# A minibinder against Campylobacter acyl-CoA thioesterase

A loop tyrosine stands out at this site on Campylobacter acyl-CoA thioesterase. Both helices of the starting minibinder lean on it, while the binder's first strand pairs with a target strand nearby.

Target sequence: MKEYKFRARFYDADPMGVMWHGNYVKLCEDARCEFWRDAGYTYMQMRDDGFIYPIIKMEFKFIAPILFDDEVAVSIELLECDTIIKFSYRIKSPSGALLAKATTSQAAVELDSKRTLYEIPPQLRACADKILAEKNSVSKISATNEISAENEISVANKAAPEQDRSQNAAANEILPSNNGQ

Starting binder: SEIEIEFPEEIPASSLEELYEQLREAVKAMPRLSERIAESGDFERGRDSLEFLIRQLKQLEIQILRKELNENN

Folding the sequences together gives this model.
Amino acid sequence: MKEYKFRARFYDADPMGVMWHGNYVKLCEDARCEFWRDAGYTYMQMRDDGFIYPIIKMEFKFIAPILFDDEVAVSIELLECDTIIKFSYRIKSPSGALLAKATTSQAAVELDSKRTLYEIPPQLRACADKILAEKNSVSKISATNEISAENEISVANKAAPEQDRSQNAAANEILPSNNGQ
Amino acid sequence: SEIEIEFPEEIPASSLEELYEQLREAVKAMPRLSERIAESGDFERGRDSLEFLIRQLKQLEIQILRKELNENN
Repeated sequence: MKEYKFRARFYDADPMGVMWHGNYVKLCEDARCEFWRDAGYTYMQMRDDGFIYPIIKMEFKFIAPILFDDEVAVSIELLECDTIIKFSYRIKSPSGALLAKATTSQAAVELDSKRTLYEIPPQLRACADKILAEKNSVSKISATNEISAENEISVANKAAPEQDRSQNAAANEILPSNNGQ
Repeated sequence: SEIEIEFPEEIPASSLEELYEQLREAVKAMPRLSERIAESGDFERGRDSLEFLIRQLKQLEIQILRKELNENN
């Protein structure tokens, strides 16, 4: 999981001085931009290749307020990258307190035709498959140990899709990523 | 407090032919996605992609029907 630091800026402050909810969208977008830049395949390169990735769903859970001029850390994780690109986010205070959780889902769109792509472009797939393969190796080790120790059957049934649309909106100020995590 | 935002499902297409082409692409993608999910051994990583593709197929059927009905009026 990658983590990036940002300074909370009130663009449109609510009456209590708490960060306006739209700024959470901007924090998530800035984190995605840094994530892909660190992975070596930026949104600018994706656009140059002819593809954009609009948000089709977002979900936010607000746990505690972010105050004006606070520094926040956004932890970001790629959960899925196939027909849908899904990220999870955790927004934390400098002390490590959880302030908010989010997910975003994006679809791939061919820029010239505006058509939704049901198979992501090869450059994105290569980058994402490397990231997800590293996670899968760790998950396999943990799952094997859990099954051996407990001899339990766990059934999970999730059917709630998350969709939103937002791409390359106005930038927040990005702090250098110098935190050791 | 929770907020969930979901954009409209309407697929942008100017013609019935474009809708059918999009439908063909969705049908072709389904077995490839299914194979990738099976190969990964991690069903969670493909769940939302599969759900999205299924919803796209349903939406394409709706929009094709509507466009055919409008052309008959």

All structures and effects on binding described here are computed, not measured. Each variant is compared with its parent, the best design up to that point, and all mutations are in the binder.

## The helices and the acidic patch

The first variant is E6S+Q22T+R36Q. E6 rests on target K57, Q22 hydrogen-bonds to target T116 and Y118, and R36 forms salt bridges with target D82 and D129. Predicted affinity is far lower, and no reliable pose emerges. Losing the arginine's charge may matter, but the three effects cannot be separated.

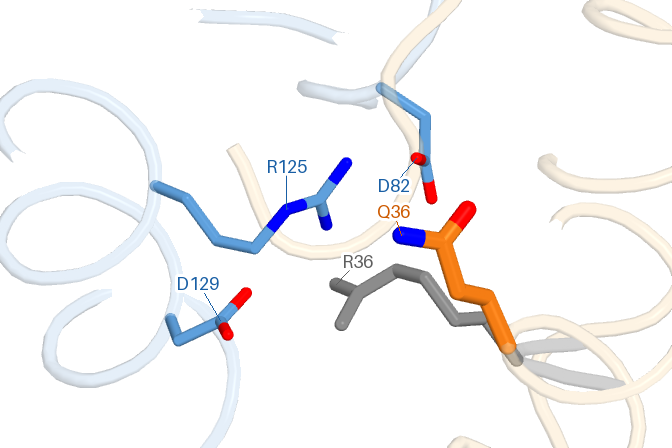
R36Q, overlaid on the parent's pose near target D82, R125 and D129, with the old side chain gray, the new one orange and target residues blue. Throughout, dashed lines are the polar contacts of just the one model drawn; the text goes by what most predictions agree on, which may be fewer bonds.

S40Y enlarges a serine that has no steady target contact. Predicted affinity is essentially unchanged. The tyrosine packs and hydrogen-bonds against target D82, but the binder shifts and Q22 loses target T116 and Y118, perhaps cancelling the gain.

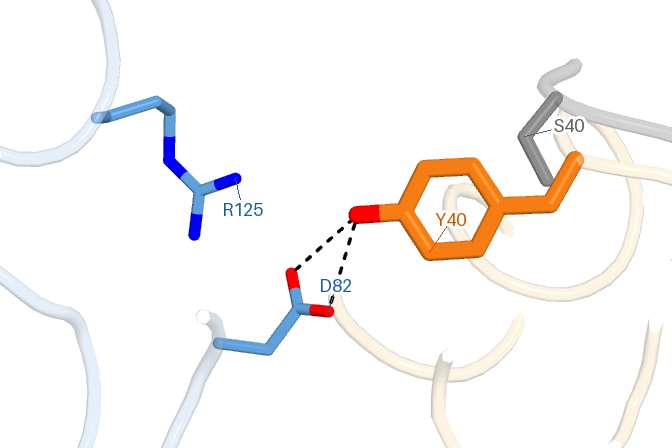
S40Y beside target D82 and R125.

D48S replaces an aspartate that pairs with target K86 but lies close to the acidic target E80. This variant is predicted to bind more tightly and becomes the parent. The serine hydrogen-bonds to K86, packs on target I84 and reaches E80 through a backbone hydrogen bond. It probably relieves charge repulsion while keeping a polar link.

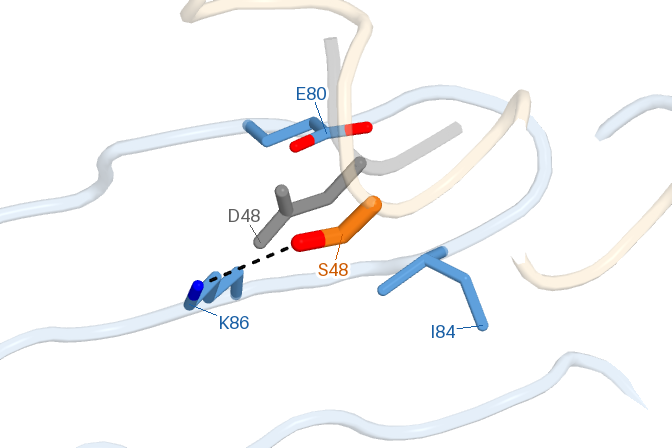
D48S with target E80, I84 and K86.

## The paired strand and the adjoining loop

In I3E+S40T, the isoleucine lies against target H21 and F62 and makes a backbone hydrogen bond with target F60; S40 has no regular partner. Predicted affinity decreases. Neither new residue holds a contact, and binder E2 and E4 lose packing too. Glutamate likely suits this aromatic patch poorly.

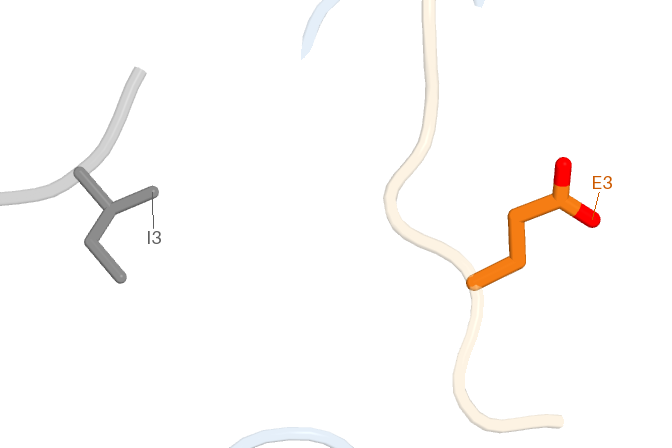
I3E, with the old binder overlaid on the new pose and no target residue near enough to draw.

F7I+E9L+S48D changes a phenylalanine lying on target I55 and I56, a loop glutamate with no steady contact, and the serine beside target E80, I84 and K86. Predicted affinity is higher, and all three mutations carry forward. I7 keeps the backbone bond to I56, D48 regains its salt bridge, and L9 settles against target P54, I56, V109 and T116. Since serine was preferred at 48 when tested alone, the gain probably comes from positions 7 and 9, plausibly through the leucine's new hydrophobic packing.

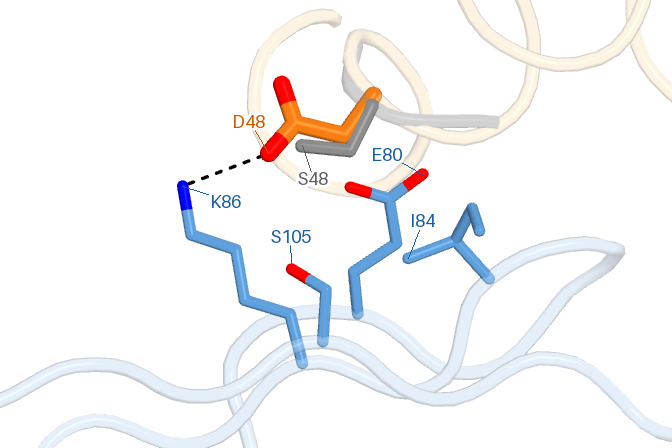
S48D among target E80, I84, K86 and S105.

I7A+L9P+Q56K alters both of those hydrophobic residues, which share target I56, and a glutamine that hydrogen-bonds to target Y118. The variant scores far below the parent. The pose moves: A7 still touches I56, but P9 has no lasting contact, and K56 meets Y118 without the hydrogen bond. Either loss could contribute.

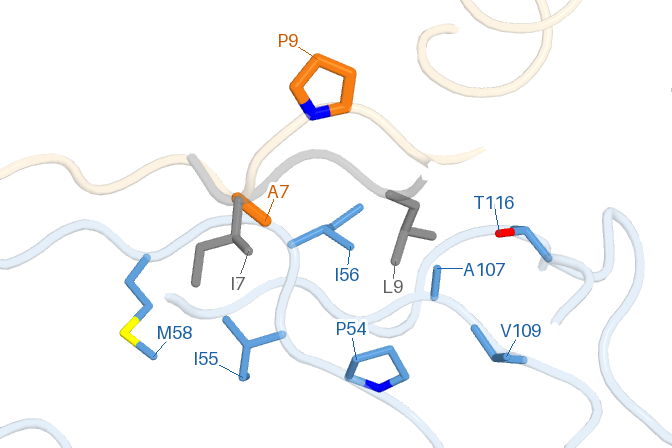
I7A and L9P near target P54, I56, V109 and T116.

## The hydrophobic center and the strand's outer end

E2A+R45K+F52E replaces residues touching target K61, target L132 and, for F52, a broad patch of target I56, T83, I84, A107, T116 and Y118. Predicted affinity decreases sharply, leaving no dependable pose. A charge placed in that largely nonpolar patch is the likeliest cause.

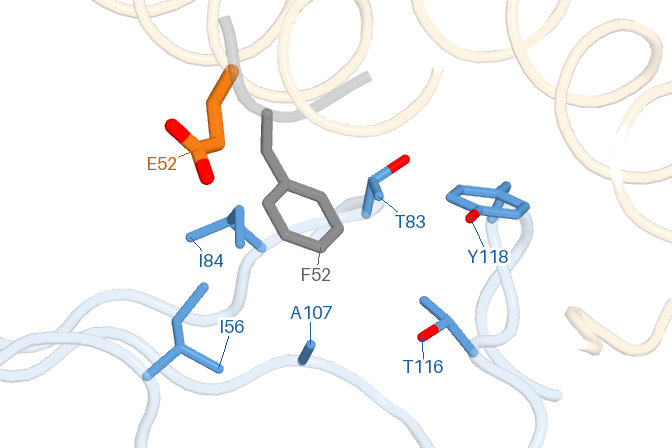
F52E overlaid on the parent's pose, facing target I56, T83, I84, A107, T116 and Y118.

In E2L+Q22Y, the old side chains rest on target K61 and R115, respectively. The variant scores about level with the parent. L2 moves to target E59 and Y22 adds target Y118, while binder I3 stops packing on target F60. These exchanges may balance out.

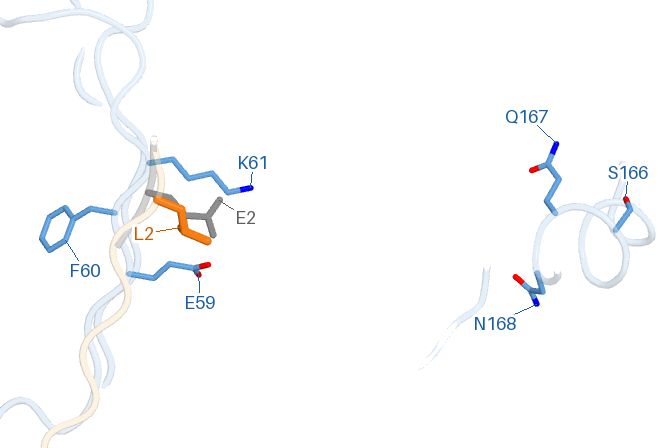
E2L near target E59, F60 and K61.

E2Y+Q22K+A26P changes the same two residues and an alanine lying against target Y118. It is predicted to bind more weakly. Y2 hydrogen-bonds to target E59 and covers target F60 and K61, but K22 touches nothing consistently, and binder I3, L9 and P12 each lose a contact. P26 still meets Y118, though proline may distort the helix.

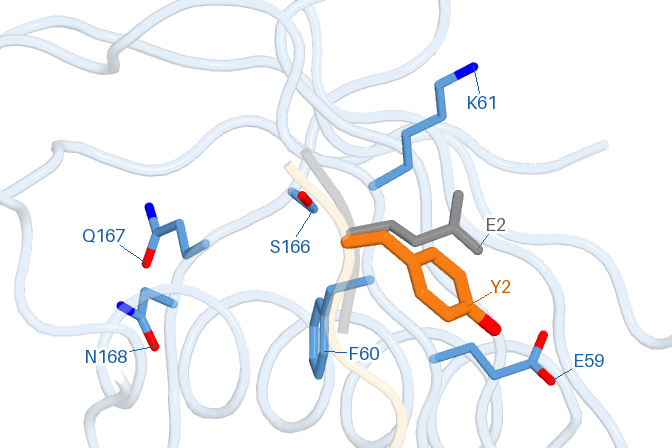
E2Y alongside target E59, F60 and K61.

E4D+D48T+F52A alters the salt-bridge partners of target K57 and K86, together with the central phenylalanine. Predicted affinity is much lower, and the binder cannot be placed with confidence. Alanine probably leaves the hydrophobic patch unfilled, although the other mutations may add to the damage.

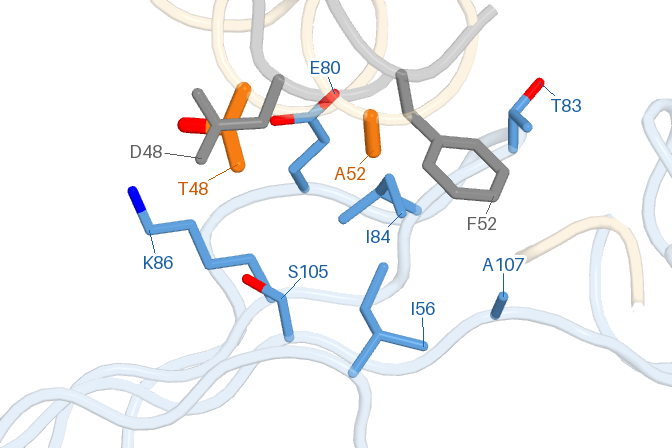
F52A and D48T overlaid on the parent's pose, near target I56, E80, I84, K86 and A107.

## The polar rim and the loop

E2I+R32N+E44K replaces residues that lie against target K61, lie against target E119 and graze target E80, respectively. It scores far below the parent and yields no trustworthy pose. These modest contacts do not explain so large a loss.

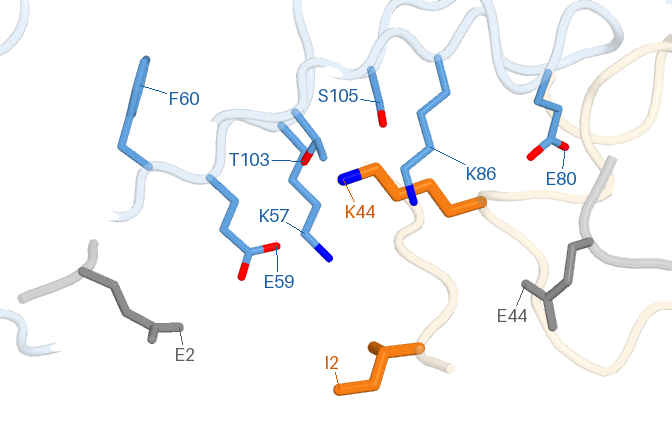
E2I and E44K overlaid on the parent's pose, near target K57, E59, E80 and K86.

E2S+I7Y+L9P changes the neighbor of target K61 and the two residues packed around target I56. Predicted affinity is lower. S2 keeps K61 and Y7 extends to target M58, but P9 retains only I56 of the leucine's four partners, which likely accounts for some of the decline.

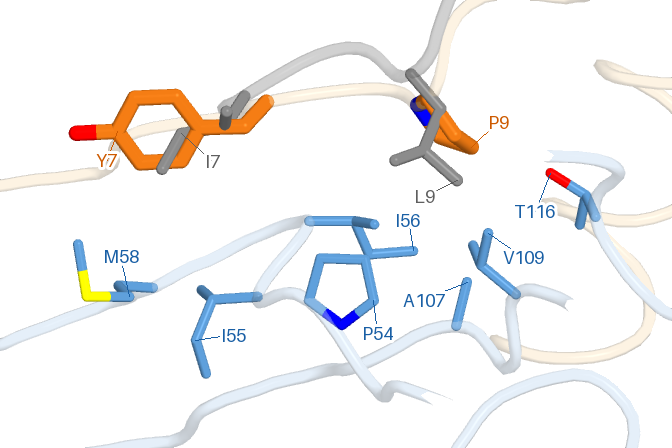
I7Y and L9P near target P54, I56, M58, V109 and T116.

L9D+R47L+D48W replaces that same leucine, an arginine that just brushes target E80, and the aspartate paired with target K86. The variant is predicted to bind more weakly. In a shifted pose, W48 lies across target L79, E80 and K86, L47 remains marginal, and D9 finds no stable partner. The tryptophan's packing apparently cannot offset losing both the leucine's contacts and a salt bridge.

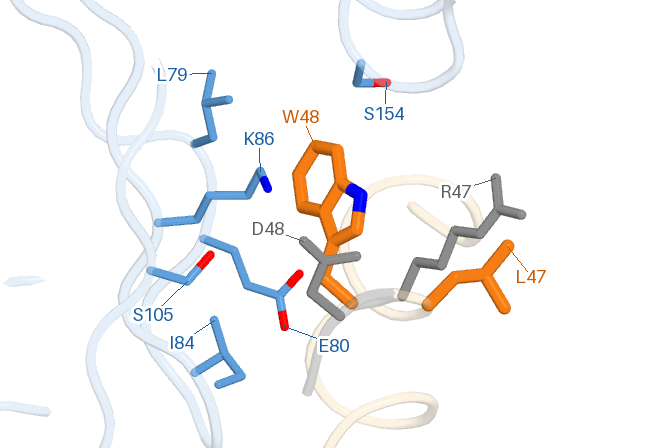
D48W and R47L near target L79, E80, I84 and K86.

P12V+S49A changes a proline resting on target K114 and R115 and a serine hydrogen-bonded to target E80 and the backbone of target T83 and I84. Predicted affinity increases, making this the new parent. V12 keeps K114, A49 packs on I84, and the pose shifts, with binder R36 now forming a salt bridge to E80. The new fit may outweigh the lost hydrogen bonds, but neither mutation is tested alone.

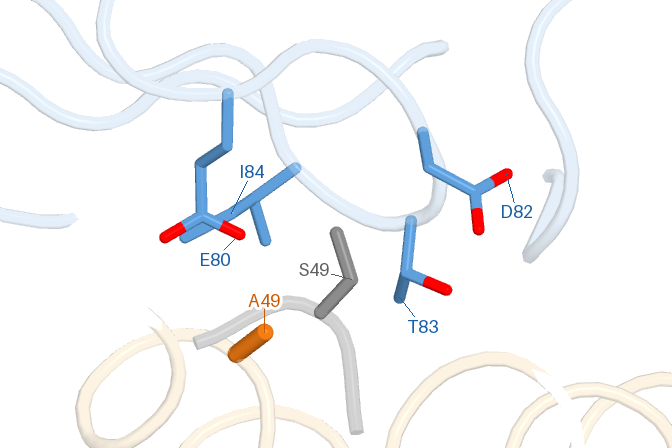
S49A with target E80, D82, T83 and I84.

## The amino terminus

S1G trims a residue that pairs with target F62 through its backbone. Predicted affinity stays about the same, and the parent is retained. Glycine makes the same hydrogen bond, so the side chain appears dispensable.

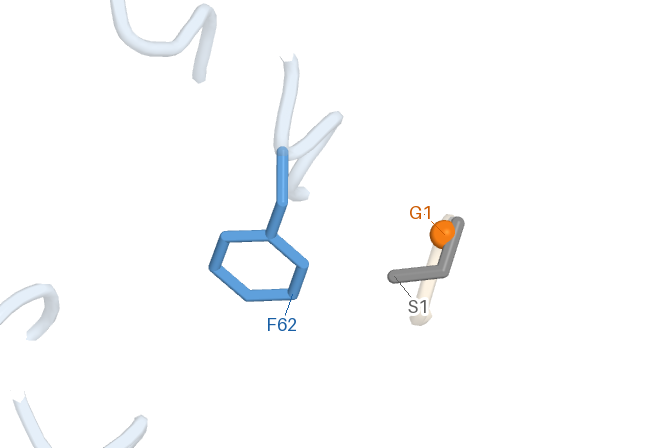
S1G beside target F62.

## What the target wants

The best design carries F7I+E9L+P12V+S49A, with position 48 back at aspartate. Its interface is modelled confidently, and its predicted affinity is far higher than the starting binder's.

Final binder: SEIEIEIPLEIVASSLEELYEQLREAVKAMPRLSERIAESGDFERGRDALEFLIRQLKQLEIQILRKELNENN

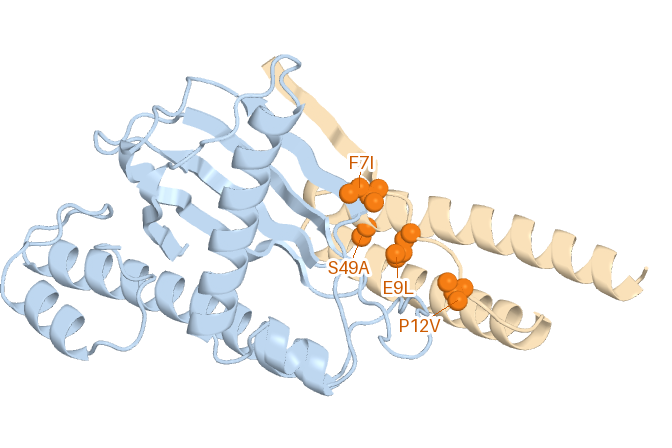
The final complex, with the target pale blue, the binder pale orange and side chains that differ from the start as orange spheres.

The predictions favor a binder strand whose positions 1, 3, 5 and 7 pair with the backbone of target F62, F60, M58 and I56, with hydrophobic side chains at 3, 5 and 7. They also favor leucine at 9, against target I56, V109 and T116, and phenylalanine at 52, over target I56, T83, I84, A107 and Y118. Binder A26, L53 and Q56 further surround Y118.

Around this core, the best model pairs binder E4 with target K57, and binder R32 and R36 with the target's acidic D82, E119 and E80. Small residues suit 48 and 49: serine outscores aspartate at 48 in the one direct comparison, and alanine at 49 belongs to the best design.

The predictions argue against acidic residues at 3, 9 or 52, proline at 9 and alanine at 52, though each was tested only alongside other mutations. Adding bulk at 2, 22 or 40 brings no predicted gain in these variants.